The target is the Na+-translocating membrane potential-generating system MpsC domain-containing protein from Bacillales, possibly just one domain of it.

Target sequence: MTRIVHTFNNLVRDVRKKHVGKGPDQITTRFVGSWAVCEMKGNMTSVEKFAIRNDEGKRIVRELRTTFVKEIYKESQIRSEIENVVDAKLITLFCDFDVELDIAVTVYVFDRPLGLDGDT

Starting nanobody, numbered sequentially along the chain: EVQLVESGGGLVQAGGFLRLSCELRGSTSSIYITAWFRQAPGKEREFVAGMFGDVKIFEFVKGRFTISRDNAKSTVYLQMSSLKPEDTAIYFCARTSTVFLFLDPSAYDYWGRGTQVTVSS

Predicted starting complex, target first:
Amino acid sequence: MTRIVHTFNNLVRDVRKKHVGKGPDQITTRFVGSWAVCEMKGNMTSVEKFAIRNDEGKRIVRELRTTFVKEIYKESQIRSEIENVVDAKLITLFCDFDVELDIAVTVYVFDRPLGLDGDT
Amino acid sequence: EVQLVESGGGLVQAGGFLRLSCELRGSTSSIYITAWFRQAPGKEREFVAGMFGDVKIFEFVKGRFTISRDNAKSTVYLQMSSLKPEDTAIYFCARTSTVFLFLDPSAYDYWGRGTQVTVSS
Repeated sequence: MTRIVHTFNNLVRDVRKKHVGKGPDQITTRFVGSWAVCEMKGNMTSVEKFAIRNDEGKRIVRELRTTFVKEIYKESQIRSEIENVVDAKLITLFCDFDVELDIAVTVYVFDRPLGLDGDT
Repeated sequence: EVQLVESGGGLVQAGGFLRLSCELRGSTSSIYITAWFRQAPGKEREFVAGMFGDVKIFEFVKGRFTISRDNAKSTVYLQMSSLKPEDTAIYFCARTSTVFLFLDPSAYDYWGRGTQVTVSS
């Protein structure tokens, strides 16, 4: 159980290191039925922190962060890596980003119960 | 091999319009930003506009430029309007998978040869 959560979080972190230049300060993932709920804190770069000083910058950062999550799981290799960790197919995901609190949440929806219920 | 081919530059009077095109040739990841940079003589390359997914990002142009894409043609467009002499530069198309470093020219993996835009007074 602990190995699966660590592997899941490492994959999530590695994609951010590659495409953002840093990973989040904290990742917390909880498995509930066929869902993985991933909360990330401390995501923003110095460029983003400067950009959110006005409303247009806040909009752009929020859109970029949410679009990034949707785009990375269109890549078959990245999708397959996360699917292999939980031994299930990814059906869809939901995500949002709070620029003021620097919190990202992604809910991954898989095609079957994962058998990982509770905190792992 | 990835290639970026710009077109659409030229000479135009102040207040005029140009549309630059950047055609992507070759295979690439879907996780990338396509951006336009410009470089005036004696100056460093500076970010002008970029596109990641449906997100459009602009710098220094105050709503005078619009960026768009045509996925069927693998092409990104920079529509430039209300052109000013200070817009005179070589315009480069560039691409990076390090999406959140989009302002940094050194983060870009692929560059076109550039297209000259000259705005006369």

All structures and binding effects described here are computed predictions, not measurements.

## Candidate 1: positions 31 and 52

What happens when the nanobody receives I31L in CDR1 and F52R in CDR2?

Predicted binding is much weaker, so the starting design remains the running best. There, Ile31 rests against the target's His19, Ile72 and Glu75, while Phe52 covers its helical residues Leu64, Thr67, Phe68 and Glu71. The candidate has no reliable pose. Charged arginine may suit this partly hydrophobic patch poorly, but the reshaped side chain at 31 could also be responsible.

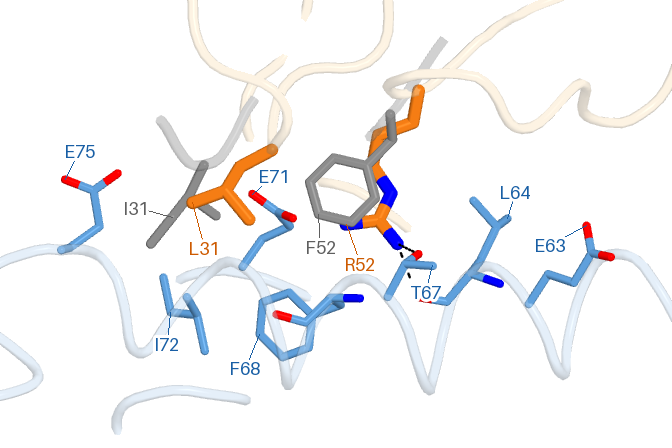
F52R and I31L near target Leu64, Phe68 and Ile72, with old side chains gray, new ones orange and target residues blue. Only one of the repeated predictions is pictured each time, with dashes for its possible hydrogen bonds; a bond that most other predictions lack is treated as absent in the text.

## Candidate 2: positions 98 and 99

How does CDR3 respond to T98H and V99Y?

The modelled interface deteriorates, and both replacements are dropped. His98, like threonine, only grazes the target's Lys18 and His19. Tyr99 reaches target Val20, Leu64 and Phe68, and binder Ile31 gains target Glu71. However, binder positions 97 and 99 lose their backbone hydrogen bonds to His19, and binder Phe100 loses Phe68. The tyrosine may be competing for space that its neighbor already fills.

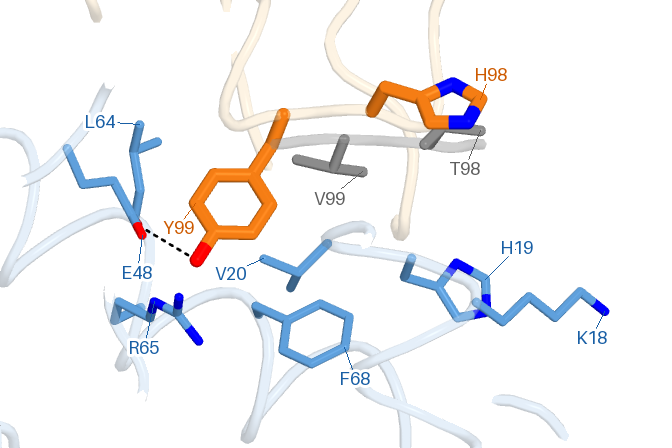
V99Y and T98H beside target His19, Val20, Leu64 and Phe68.

## Candidate 3: position 100

What does F100I do in the middle of CDR3?

This candidate is expected to be a far weaker binder and is set aside. Phe100 lies against the target's Val20, Glu48, Leu64, Arg65 and Phe68, and its backbone bonds to that of His19. With isoleucine, no dependable pose emerges. Hydrophobicity alone is evidently insufficient: a short, branched side chain probably cannot span these helices as the flat ring does.

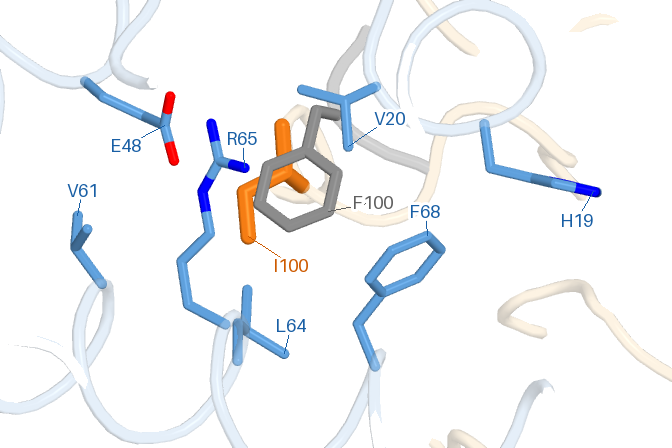
F100I among target Val20, Glu48, Leu64, Arg65 and Phe68.

## Candidate 4: position 102

What follows from F102W, further along CDR3?

Predicted binding is much stronger, making this the running best. Phe102 only brushed the target's Leu64, whereas Trp102 packs against Val47, Glu48, Ala51 and Leu64. The larger ring system appears to fill a gap between two helices. Other binder residues also gain contacts: Ile31 meets target Phe68, Leu103 meets target Phe50, and the Phe100 backbone hydrogen-bonds to target Thr45.

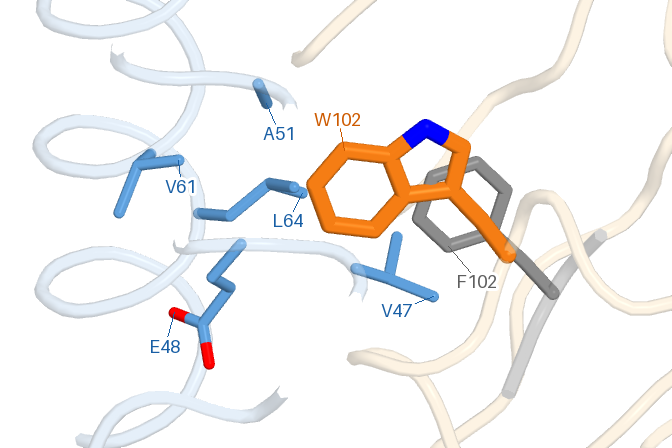
F102W beside target Val47, Glu48, Ala51 and Leu64.

## Candidate 5: position 97

With Trp102 in place, what is the effect of S97H in CDR3?

Predicted binding is essentially unchanged, and Ser97 stays. Histidine preserves the backbone hydrogen bond to the target's His19 and adds contact with its Lys18. Leaning on a flexible lysine may simply contribute little.

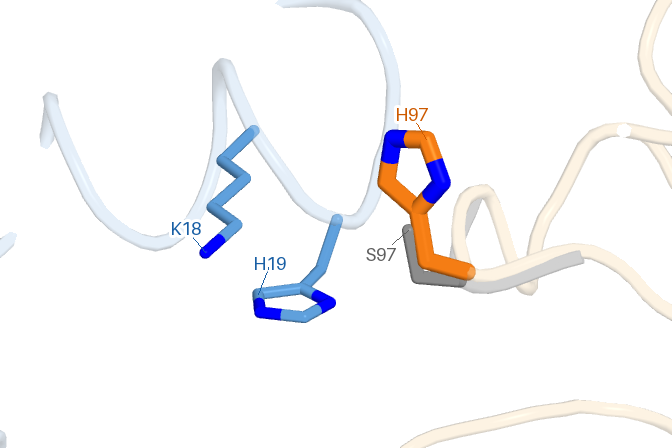
S97H next to target Lys18 and His19.

## Candidate 6: positions 58 and 98

How do F58P in CDR2 and T98L in CDR3 fare together?

The modelled interface improves, and both enter the running best. Phe58 had no lasting contact, but Pro58 sits against the target's Ile60. Leu98 packs on target His19, which threonine merely skimmed. Both add nonpolar contact, and proline may also stiffen its loop, though their contributions cannot be separated here.

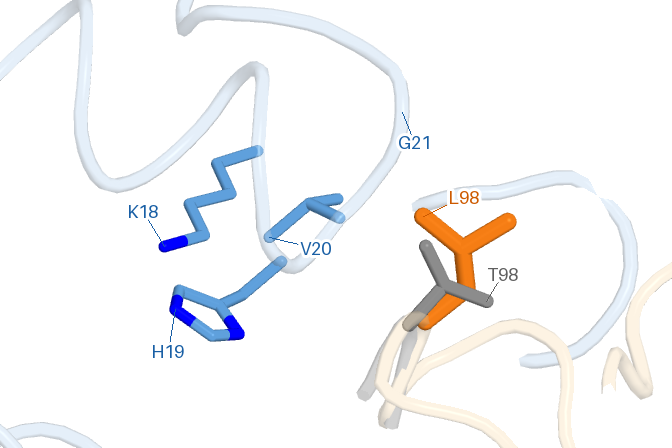
T98L near target Lys18, His19, Val20 and Gly21.

## Candidate 7: positions 52, 98, 100 and 103

What comes of F52W in CDR2 with L98Q, F100Y and L103M in CDR3?

A much weaker binder is expected, so none is kept. The old side chains all packed on the target: Phe52 around Thr67, Leu98 on His19, Phe100 between Val20 and Phe68, and Leu103 on Val47 and Phe50. The candidate cannot be placed with confidence. Larger rings might crowd positions 52 and 100, but no individual replacement can be blamed.

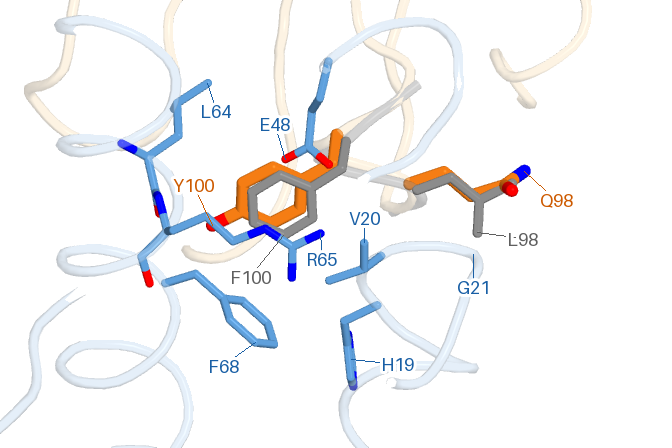
F100Y and L98Q near target His19, Val20, Glu48 and Phe68.

## Candidate 8: position 106

Does S106D in CDR3 alter predicted binding?

The modelled interface holds about level, and the running best stands. Neither serine nor aspartate makes steady contact with the target, so the added negative charge probably has nothing to act on.

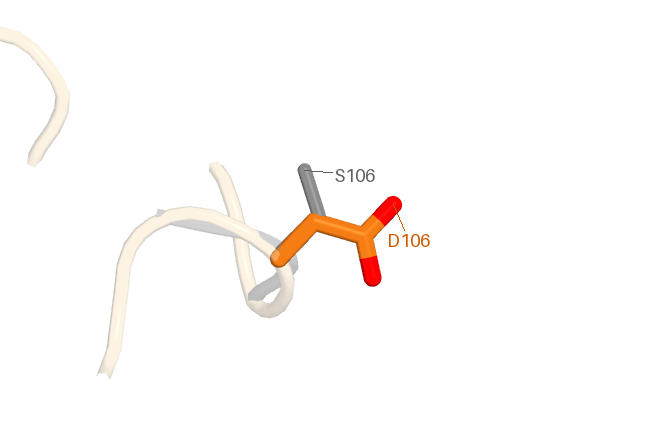
S106D, with no target residue close enough to be drawn.

## Candidate 9: positions 57, 58, 97 and 103

What results from I57V and P58A in CDR2 plus S97D and L103Y in CDR3?

The modelled interface deteriorates sharply, and the set is discarded. Previously, Ile57 touched the target's Ile60 and Leu64, Pro58 touched Ile60, the Ser97 backbone bonded to His19, and Leu103 met Val47 and Phe50. No trustworthy pose remains to reveal the cause. Smaller CDR2 side chains could loosen the packing, while aspartate or tyrosine could disturb CDR3.

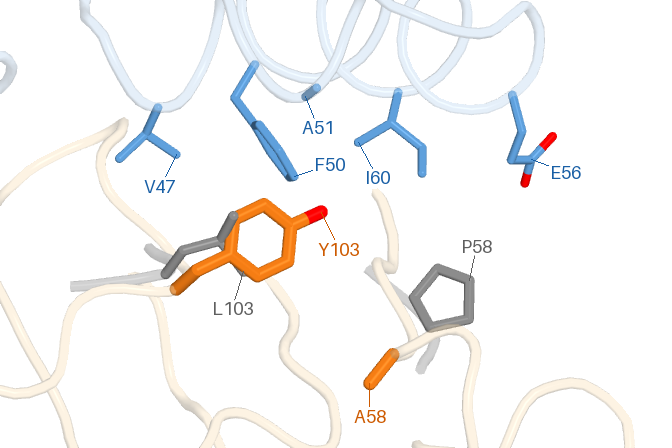
L103Y and P58A, overlaid on the earlier design's pose, near target Val47, Phe50 and Ile60.

## Candidate 10: positions 53, 55, 98 and 104

Where do G53A and V55I in CDR2, with L98I and D104R in CDR3, lead?

Predicted binding is stronger, and this becomes the running best. Ala53 reaches the target's Glu71, where glycine made no steady contact. Ile55 retains valine's contacts with target Glu63, Leu64 and Thr67, while Ile98 touches His19 more lightly than leucine did. Unlike the unengaged aspartate, Arg104 hydrogen-bonds to target Ser46 and lies against Val47, a dual role that suits its long stem and polar tip.

Elsewhere, binder Val99 gains target Phe68, binder Ile31 loses Phe68 and Glu71, and binder Ile57 loses Ile60. The new contacts at 53 and 104 plausibly outweigh the losses, but the credit belongs to the group.

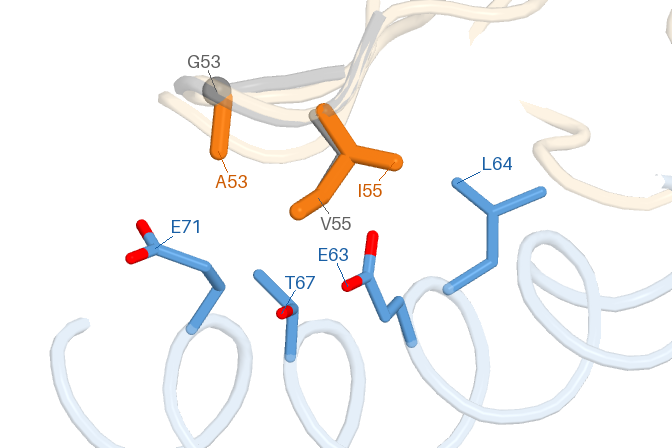
V55I and G53A along target Glu63, Leu64, Thr67 and Glu71.

## Candidate 11: positions 52, 55, 58 and 102

How does the design take F52R, I55N and P58L in CDR2 alongside W102I in CDR3?

Predicted binding is far weaker, leaving the running best as it was. Phe52, Ile55 and Pro58 lined the target helix from Ile60 to Glu71, and Trp102 bridged target Val47 and Leu64. The candidate has no credible pose. Removing both aromatic rings and making position 55 polar probably strips away hydrophobic packing, although the individual effects are unresolved.

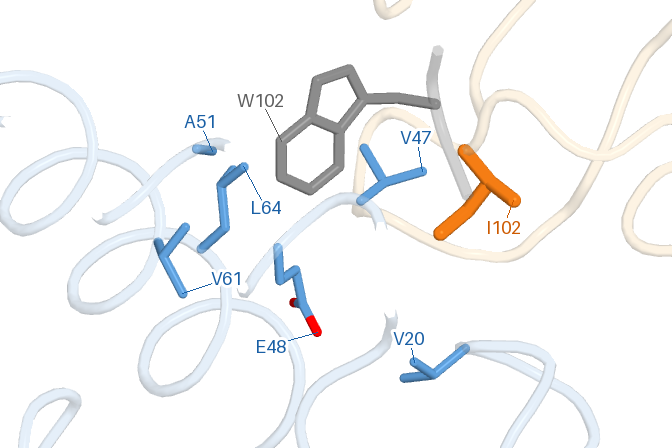
W102I near target Val47, Glu48, Ala51 and Leu64.

## Candidate 12: position 58

What if P58F restores the original CDR2 residue?

The candidate is expected to bind about equally well, and Pro58 is retained. Phenylalanine gives up the contact with target Ile60, while binder Lys62 gains a salt bridge to target Glu56. These may offset each other, or the proline contact may matter little in this design.

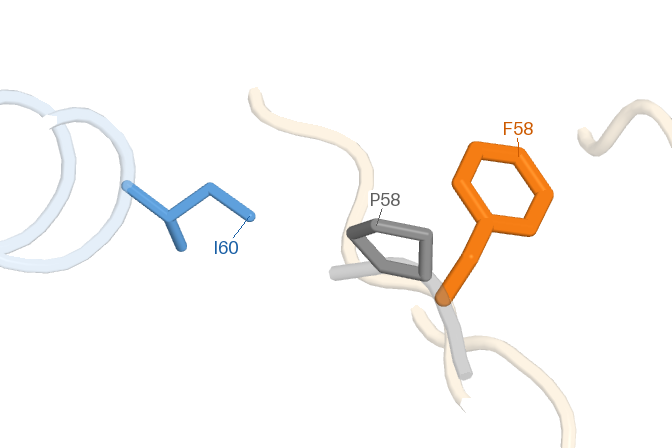
P58F beside target Ile60.

## Candidate 13: position 55

What does the positive charge of I55K do in CDR2?

There is little change in predicted binding, so Ile55 stays. Lysine still packs against the target's Glu63 and Thr67 and forms a salt bridge with Glu63, but it loses Leu64. The charge pairing seems only to compensate for the lost hydrophobic contact.

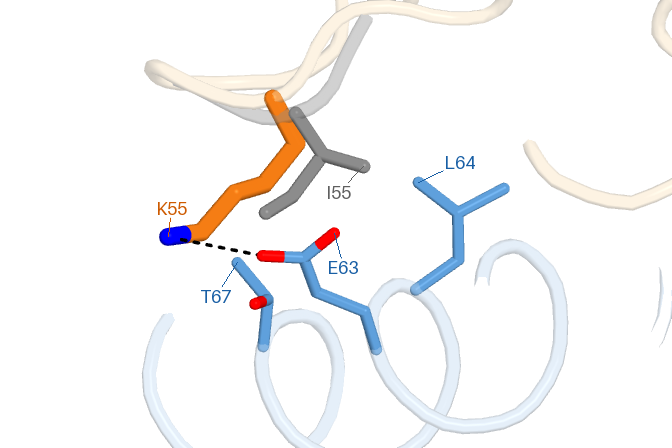
I55K facing target Glu63, Leu64 and Thr67.

## Candidate 14: position 29

And what about S29K in CDR1?

The modelled interface is much the same, and the replacement is not adopted. In the running best, Ser29 only grazes Glu75 in a target loop, and lysine makes no steady contact at all. An opposite charge nearby does not guarantee a salt bridge.

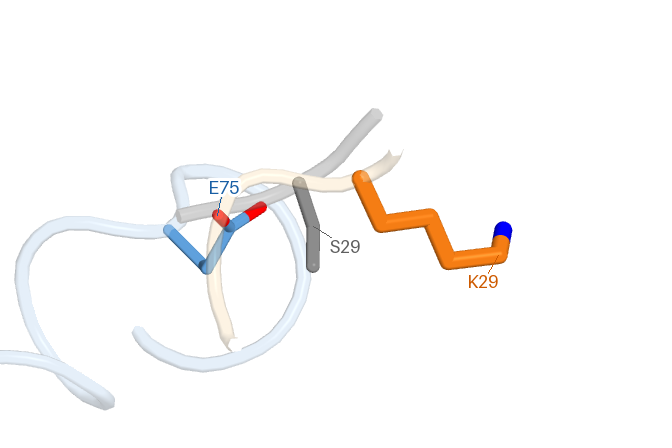
S29K near target Glu75.

## Candidate 15: positions 98, 101, 102 and 104

What is the combined effect of I98L, L101K, W102F and R104E in CDR3?

This is expected to be a weaker binder and is not carried forward. Leu98 regains packing on the target's His19, but Lys101 trades leucine's contact with Thr45 for glancing ones. Phe102 keeps target Val47 and Leu64 while losing Glu48 and Ala51. Glu104 still touches Val47 but lacks arginine's bond to Ser46. Target Phe68 also switches from binder Val99 to Ile31. The smaller ring at 102 is a likely contributor, given candidate 4, though the other changes may share the cost.

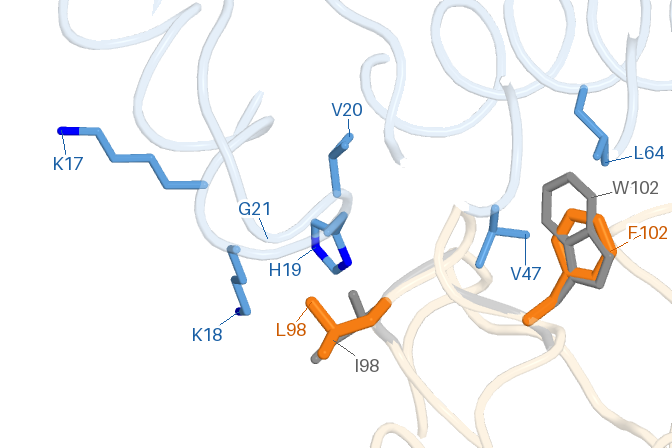
W102F and I98L near target His19, Val20, Val47 and Leu64.

## Candidate 16: position 101

How does L101F in CDR3 compare?

Predicted binding stays about the same, and Leu101 remains. Leucine packs on the target's Thr45, and phenylalanine adds Val20, Gly21 and Val47. The ring is accommodated, but the contacts do not explain why broader coverage brings no gain.

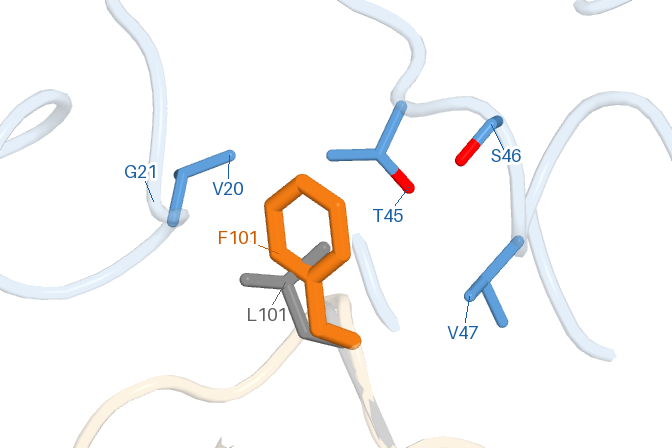
L101F beside target Val20, Gly21, Thr45 and Val47.

## Candidate 17: positions 52, 53, 98 and 102

What happens with F52W and A53T in CDR2 plus I98H and W102L in CDR3?

The modelled interface deteriorates greatly, and the running best is unchanged. Phe52 and Ala53 sat against the target helix around Glu71, Ile98 skimmed His19, and Trp102 lay between Val47 and Leu64. No convincing pose is found. Added bulk in CDR2 could crowd the helix, and leucine could leave tryptophan's space underfilled, but neither is tested alone.

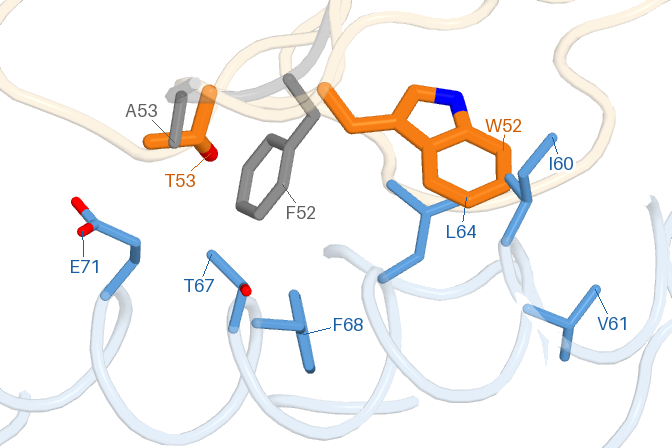
F52W and A53T, overlaid on the earlier design's pose, near target Leu64, Thr67, Phe68 and Glu71.

## What the predictions favor

Candidate 10 is the best overall, carrying G53A, V55I, F58P, T98I, F102W and D104R relative to the start. Its interface is modelled with confidence, and its predicted binding is much stronger than the starting nanobody's.

Final sequence: EVQLVESGGGLVQAGGFLRLSCELRGSTSSIYITAWFRQAPGKEREFVAGMFADIKIPEFVKGRFTISRDNAKSTVYLQMSSLKPEDTAIYFCARTSIVFLWLRPSAYDYWGRGTQVTVSS

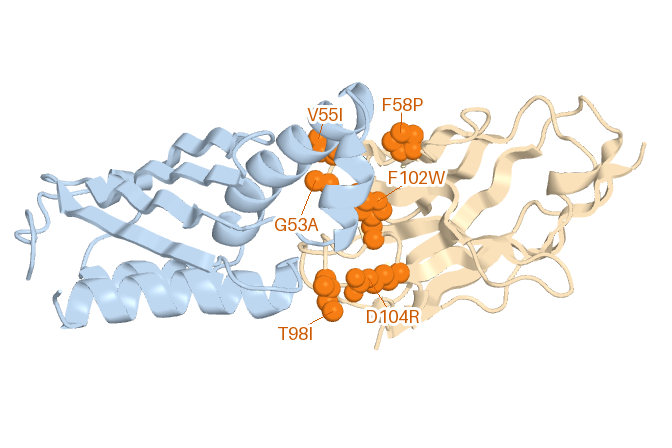
The whole final complex, with the target pale blue, the binder pale orange and side chains that differ from the start as orange spheres.

The predictions favor aromatic CDR3 side chains between the target's helices. Binder Phe100 and Trp102, flanking target Leu64, have the clearest support from single replacements. Phe52 covers the helix around target Thr67, and every candidate that changed it was predicted to bind far more weakly, though always with other replacements present.

Around this core, the models favor nonpolar binder residues: Ile31 at target Ile72, Ala53 at Glu71, Ile57 at Leu64, Leu103 at Phe50, and framework Phe60 at Ala51 and Ile60. Hydrogen bonds run from the binder's backbone at 97 and 99 to target His19, from Ser30 to target Glu75, and from Arg104 to target Ser46.

Binder positions 29, 55, 58, 97, 101 and 106 each tolerate the single alternative tried, without predicted gain. The predictions argue against shrinking the rings at 100 and 102, against bulk at 99 that may disrupt the backbone bonds, and against assuming that an extra contact or charge will strengthen binding.